Q: What surface of the sporulation protein YabP, from Bacillota, does this 88-residue minibinder cover?

The target sequence: MDNNSLHFEQTPYHHICLKDRKSLELTGVKKIESFDSYEFLIETSLGYLNITGSELTLVRLDQDQNEVSIKGNIDSMSYVSDKKKSHQKEKGFSKLLK

The starting binder: STEAKIEFLADNIAAVAQTYMKRQGKKLDELSDDELQEIAKRAYDLVSNLEDPEARSLGIEAVKRGMEEYPEEKIQKLLSALLERLQQ

This is the structural model for those sequences.
Amino acid sequence: MDNNSLHFEQTPYHHICLKDRKSLELTGVKKIESFDSYEFLIETSLGYLNITGSELTLVRLDQDQNEVSIKGNIDSMSYVSDKKKSHQKEKGFSKLLK
Amino acid sequence: STEAKIEFLADNIAAVAQTYMKRQGKKLDELSDDELQEIAKRAYDLVSNLEDPEARSLGIEAVKRGMEEYPEEKIQKLLSALLERLQQ
């Protein structure tokens, strides 16, 4: 039985690279769900990642490579469970009208 | 794509304002002119910190589209303050 039918292209891995607790580089990012200077909630290929800190700012976003770079003071990173149904999230400036 | 970047910038600019509102415990209509200027400054810093060389021009487009779509006074004041900073 021949089991060498195909070599699939490597899918992007989800990596976290934290440099000096000041610079955070992420791969495998699907979407930034919410963020402020204290907290980012990011949907990754392996789940939702919550990042906390201070003076957090988004430095680079590469949607074609599924990459994000964040700068600031990083305090914690944790994966959170989200079992809620997929929701239509308000986009753009309409979310200010609530 | 360019359209996707514009949409993403609009989302992130709005997130700056939304975060400010949550922290202050205020709705959009309760924000003072000084607070709208502060939000615009923070949104400008967001756009300026992005490494994409097109971020400023795409941010301008995102803001202009927002001003065309949302007639609300506070949104107009916020976005015009941001636009002024982006076009320096």

A: It covers the target's strands around F35 and from L58 to L61, plus the C-terminal stretch from G92 to L97. The binder's first helix reaches both regions. Its second helix and the following loop meet the strands, while its fourth helix and the preceding loop meet the C-terminal stretch. All structures and changes in binding here come from computation, not measurement.

Q: I only have budget for variants predicted to improve binding. Does A17K qualify?

A: It doesn't; predicted binding goes down. In the first helix, A17 rests against the target's L96. With lysine there, the binder cannot be placed reliably, perhaps because a long, charged side chain suits that hydrophobic contact poorly. The starting binder remains the parent sequence.

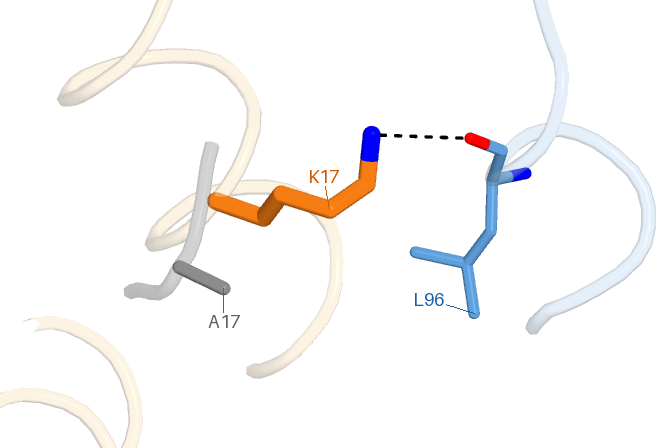
A17K beside the target's L96, with the old side chain in gray, the new one in orange and target residues in blue. Here and below, any dashes link polar atoms that lie close in one sampled model; the text follows the consensus of the predictions, so the two can differ.

Q: Choose one label for the predicted effect of A10V: beneficial, detrimental, or neutral.

A: Neutral. A10, in the first helix, touches the target's F93. Valine keeps that contact and also reaches G92, but the binder's D11 loses a backbone hydrogen bond to the target's K95. These changes may offset each other, and alanine stays.

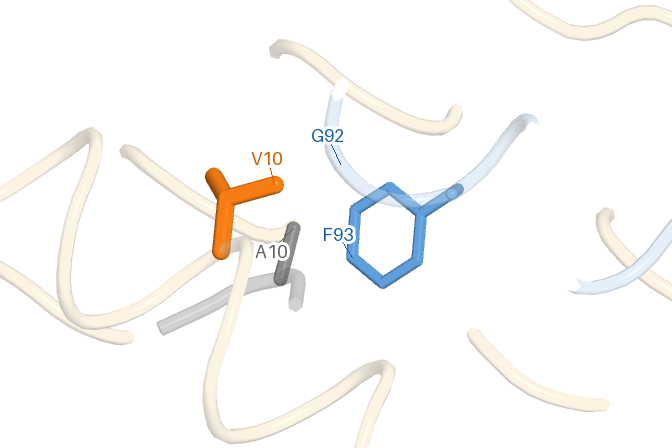
A10V with the target's G92 and F93.

Q: Is the A15F variant expected to hold onto the target as well as before?

A: No, it is predicted to hold on less well. A15 sits in the first helix against the target's F35. Phenylalanine leaves the binding arrangement uncertain, so the cause is unclear, though a bulky ring may not fit where a methyl group did. The mutation is dropped.

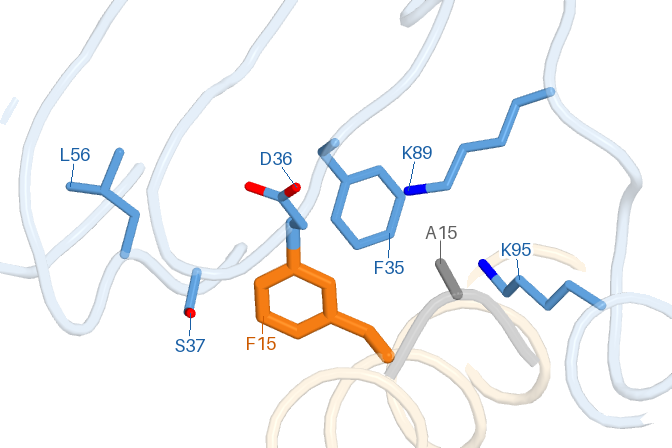
A15F among target residues including F35, D36 and K95.

Q: If we make L28I, do we lose predicted affinity?

A: Yes, computed affinity falls. L28 lies in a binder loop and only grazes the target's L96 and L97. Isoleucine branches closer to the backbone and might disturb the loop, but this variant has no dependable structure of the complex to explain the loss. Leucine stays.

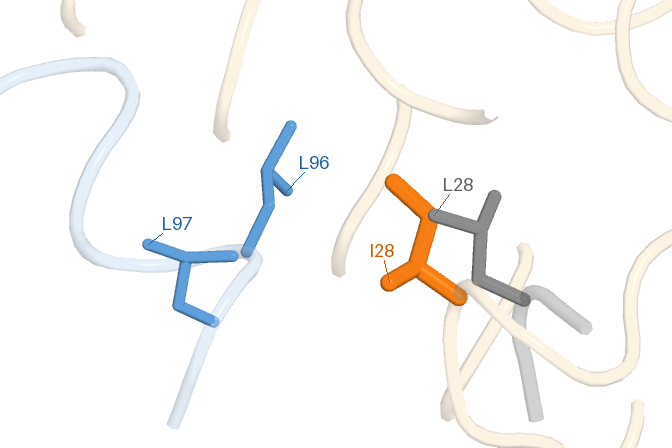
L28I near the target's L96 and L97.

Q: Which better describes the L46F variant: a stronger predicted binder than the parent sequence, or a weaker one?

A: A far stronger predicted binder. L46, in the second helix, contacts the target's F35. Phenylalanine touches both F35 and L58, suggesting that its larger ring bridges these hydrophobic strand residues. Elsewhere, the binder's D11 gains a salt bridge with the target's K95, and the binder's N49 meets the target's T57. L46F joins the parent sequence.

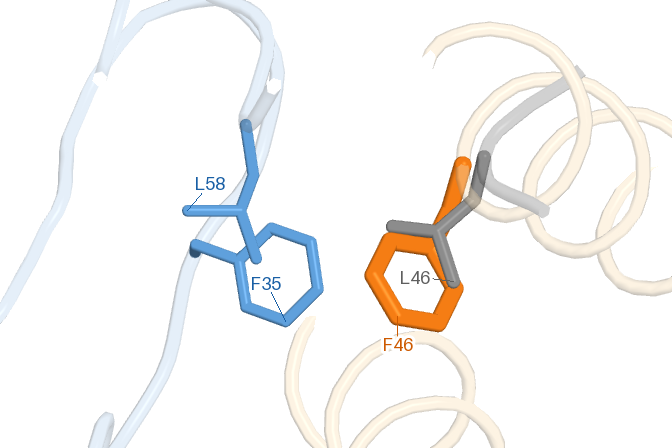
L46F with the target's F35 and L58.

Q: Does A4R earn a place in a budget reserved for predicted gains?

A: It doesn't; modelled binding goes down. Alanine and arginine alike just brush the target's Q63 from the start of the first helix. The salt bridge between the binder's D11 and the target's K95 disappears, however, so the cost may be indirect. A4 is kept.

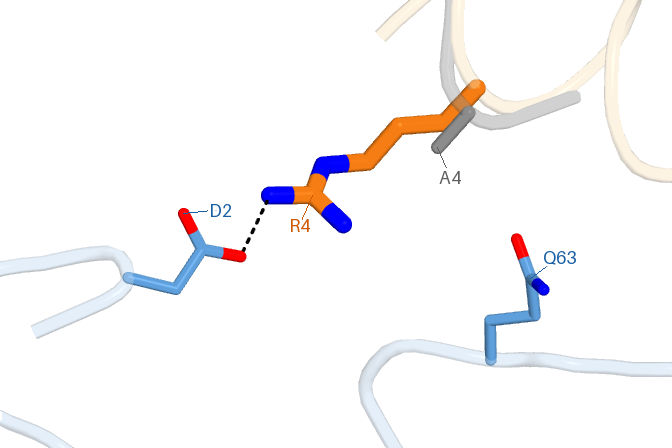
A4R near the target's D2 and Q63.

Q: Would you label A15T beneficial, detrimental, or neutral?

A: Beneficial, with a large predicted gain. Threonine keeps alanine's contact with the target's F35 and adds a hydrogen bond to K95. The binder's D11 also picks up the target's K91, while the binder's N12 leaves F35. Given the phenylalanine result, this site seems to suit a compact side chain with a hydroxyl for the nearby lysine. A15T is carried forward alongside L46F.

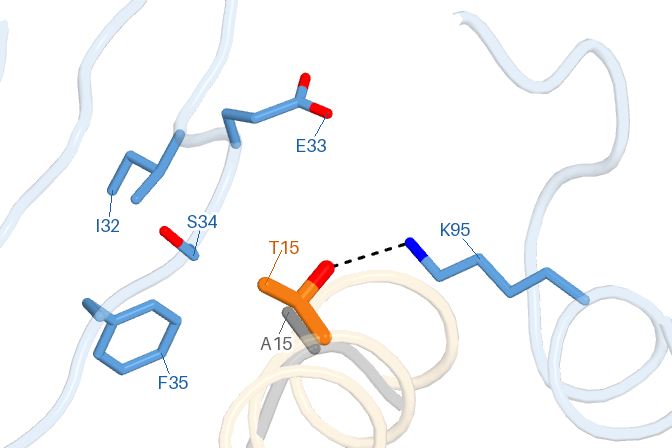
A15T with the target's I32, E33, S34, F35 and K95.

Q: Does the E72W variant hold the target as well as before in the predictions?

A: Yes, about as well. E72, in the loop before the fourth helix, leans on the target's L97, and tryptophan does the same. The large ring finds no additional partner, and the parent sequence is unchanged.

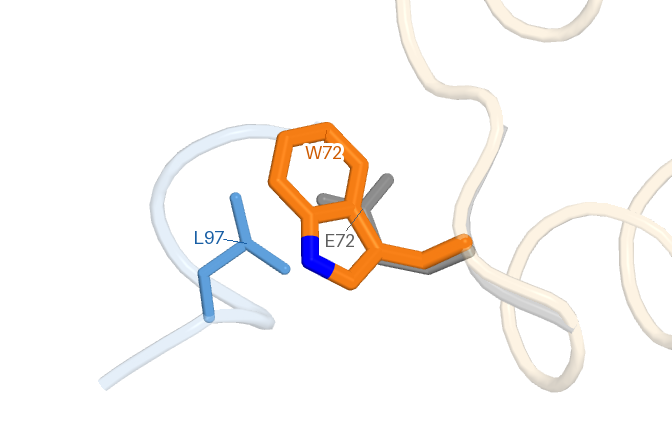
E72W beside the target's L97.

Q: If we make T19S, do we lose computed affinity?

A: Yes, predicted affinity falls. T19, in the first helix, nestles against the target's S34, F35 and D36 and hydrogen-bonds to the F35 backbone. Serine preserves the bond but loses the packing, which suggests that threonine's methyl group matters here. Threonine stays.

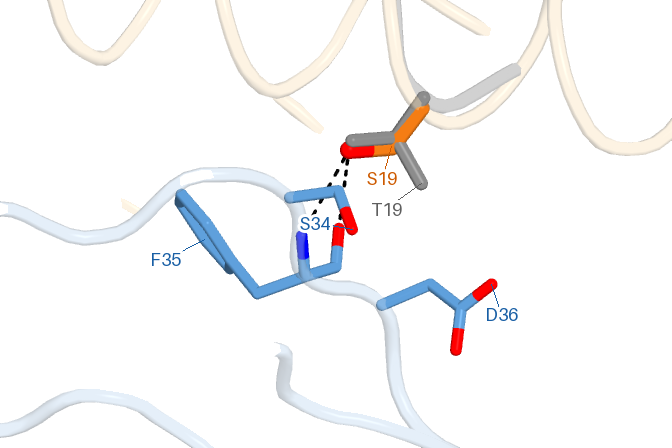
T19S with the target's S34, F35 and D36.

Q: Is E72M modelled as a stronger binder than the parent sequence, or a weaker one?

A: Neither; it is predicted to bind about equivalently. Methionine touches the target's L97 as glutamate does, while the binder's I75 loses its contact with that leucine. As with tryptophan, a more hydrophobic side chain brings no evident benefit, so E72 remains.

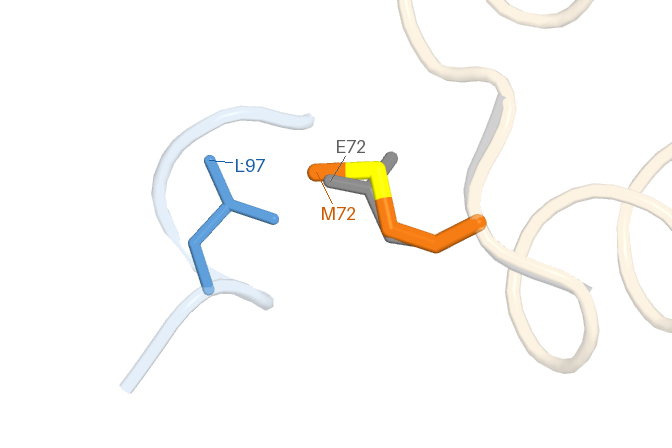
E72M beside the target's L97.

Q: With my budget limited to predicted improvements, does Q18R qualify?

A: It doesn't; predicted binding is essentially flat. Q18, in the first helix, lies against the target's K95 and hydrogen-bonds to its backbone and to the target's Q88. Arginine gives up those bonds but lies along both K95 and L96, apparently an even trade. It is not adopted.

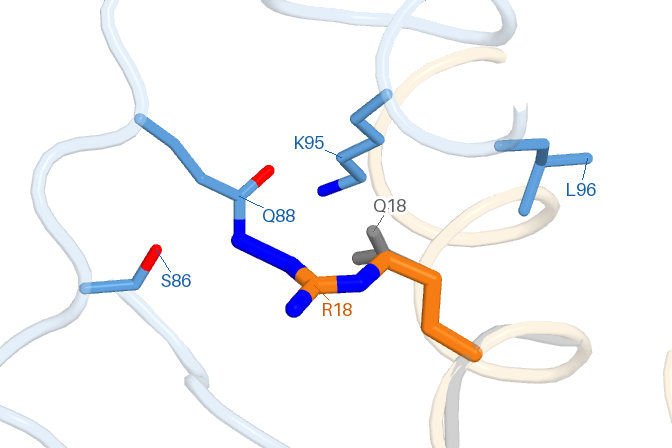
Q18R with the target's S86, Q88, K95 and L96.

Q: Which label fits F8L: beneficial, detrimental, or neutral?

A: Beneficial, according to the prediction. F8, in the first helix, contacts the target's L61. Leucine touches both L61 and Q63, and the binder's N12 now reaches L61 too. A smaller hydrophobic side chain may let the helix settle more snugly here. F8L enters the parent sequence with A15T and L46F.

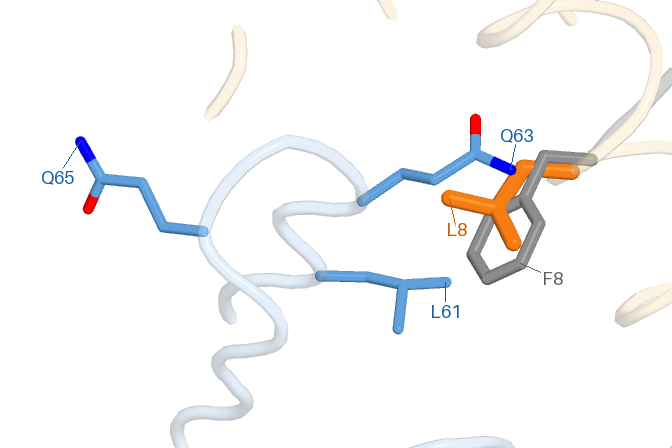
F8L with the target's L61, Q63 and Q65.

Q: Should the Q18M variant still hold onto the target as well as before?

A: Yes, its predicted hold is about the same. Methionine exchanges glutamine's hydrogen bonds for nonpolar contact with the target's K95 and L96. Nearby, the binder's I75 gains contact with L96, while its A14 parts from K95 and its A17 from L96. The contacts seem merely redistributed, and glutamine stays.

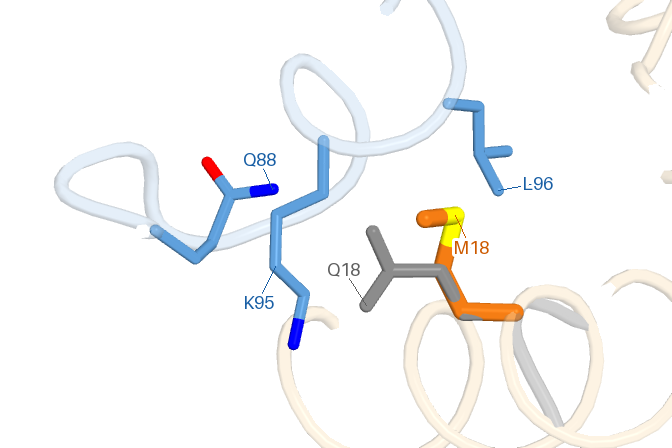
Q18M with the target's Q88, K95 and L96.

Q: Does making I13R cost us predicted affinity?

A: Yes, computed affinity falls sharply. I13, in the first helix, presses against the target's F93. Arginine still reaches that ring, but probably at the price of burying a charge in a hydrophobic spot. Its neighbours shift too: the binder's A10 loses F93, and its A14 exchanges the target's K95 and L96 for G92. New contacts from the binder's Q18 and M21 to L96 evidently do not compensate. Isoleucine is retained.

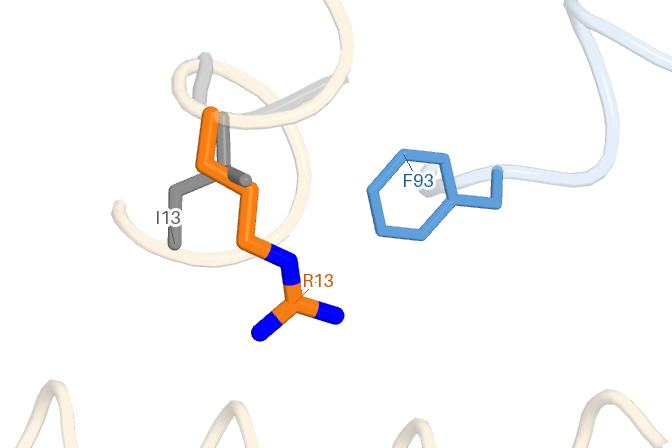
I13R beside the target's F93.

Q: Is K22G expected to give a stronger binder than the parent sequence, or a weaker one?

A: Neither; modelled binding is about equal. Neither lysine nor glycine at this first-helix position keeps a consistent contact with the target, although the binder's R23 gains packing against the target's D36. Glycine generally destabilizes helices, but no binding penalty is predicted here. K22 stays.

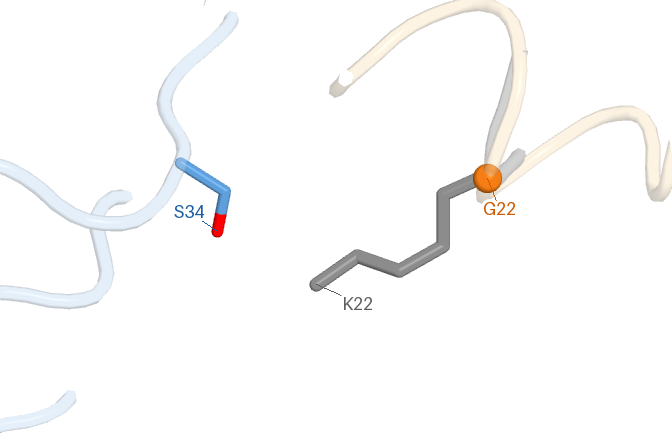
K22G near the target's S34.

Q: Would Q18W qualify for my budget as a predicted improvement?

A: It wouldn't; computed binding is about level. Tryptophan keeps the contact with the target's K95 without glutamine's hydrogen bonds. The binder's A14 gains the target's G92, but both it and the binder's L28 lose the target's L96, and the binder's D11 loses the target's K91. Position 18 appears tolerant of quite different chemistry, and glutamine remains.

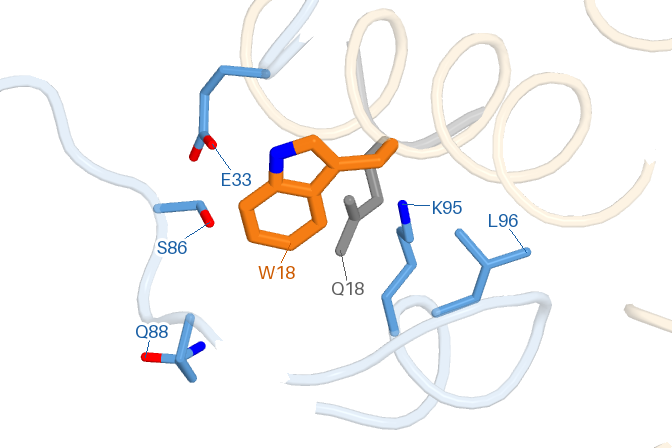
Q18W among target residues including Q88, K95 and L96.

Q: Pick a label for A10E: beneficial, detrimental, or neutral.

A: Neutral in the prediction. Glutamate touches the target's F93 as alanine does, while the binder's D11 and L50 lose contact with the target's K91 and L58, respectively. Since valine is also tolerated, position 10 may lie at the rim of the F93 site, where a charge can point toward water. The mutation is not carried forward.

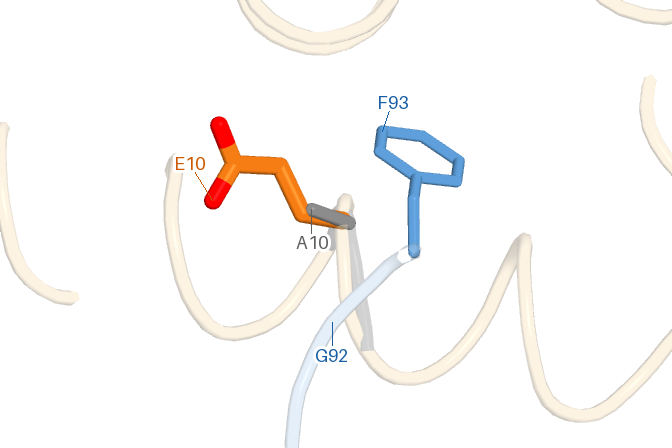
A10E with the target's G92 and F93.

Q: Is the A4D variant predicted to hold on as well as the parent sequence?

A: Yes, about as well. Aspartate, like alanine, makes only glancing contact with the target's Q63, and the binder's N12 slips off the target's L61 without evident cost. The arginine penalty here may therefore reflect length or positive charge, though the direct contacts cannot tell us. Alanine stays.

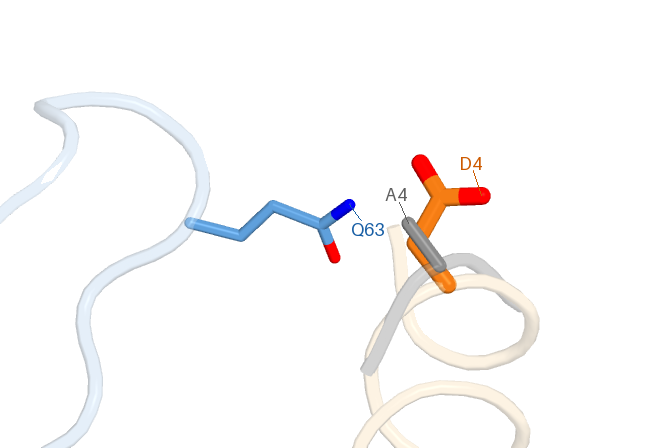
A4D near the target's Q63.

Q: If we make R23K, do we lose modelled affinity?

A: No, predicted affinity is kept. R23, late in the first helix, forms salt bridges with the target's D36 and E39 and a hydrogen bond to Y38. Lysine keeps the bridges but not the hydrogen bond, and the binder's N12 loses the target's L61. Retaining the positive charge seems sufficient. The parent sequence keeps arginine.

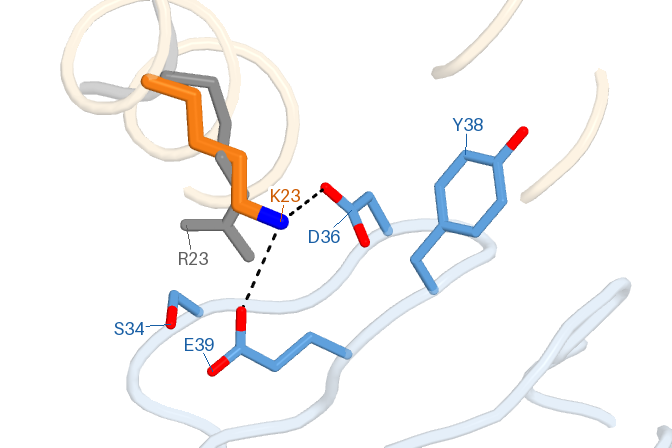
R23K with the target's S34, D36, Y38 and E39.

Q: Which variant ranks highest overall?

A: F8L+A15T+L46F, which has a confidently modelled interface and is predicted to bind far better than the starting binder.

Its sequence: STEAKIELLADNIATVAQTYMKRQGKKLDELSDDELQEIAKRAYDFVSNLEDPEARSLGIEAVKRGMEEYPEEKIQKLLSALLERLQQ

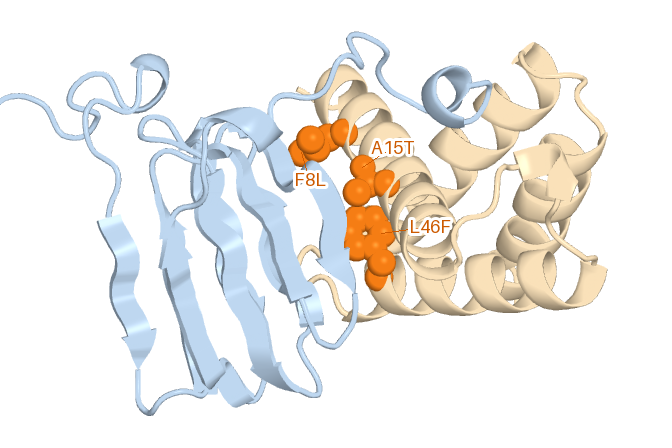
The whole final complex, with the target in pale blue, the binder in pale orange and the side chains of F8L+A15T+L46F as orange spheres.

Q: What does this target want from a binder, then?

A: Along the strands, the predictions favor side chains matched to the space available. That means phenylalanine at binder position 46 to span the target's F35 and L58, and leucine at 8 against the target's L61 and Q63. They favor threonine at 15 and 19, where each combines packing on F35 with a hydrogen bond.

Against the C-terminal stretch, they favor keeping the binder's hydrophobic I13 on the target's F93, and its small A17 and loop residue L28 by the target's L96. The modelled interface also pairs the binder's D11 with the target's K95, and either arginine or lysine at 23 with the target's D36 and E39. Binder positions 10, 18, 22 and 72 accept the mutations tried without a predicted gain.

Above all, the predictions argue against arginine at 13. They also disfavor lysine at 17, a bulky ring at 15, trimming 19 to serine, isoleucine at 28 and arginine at 4.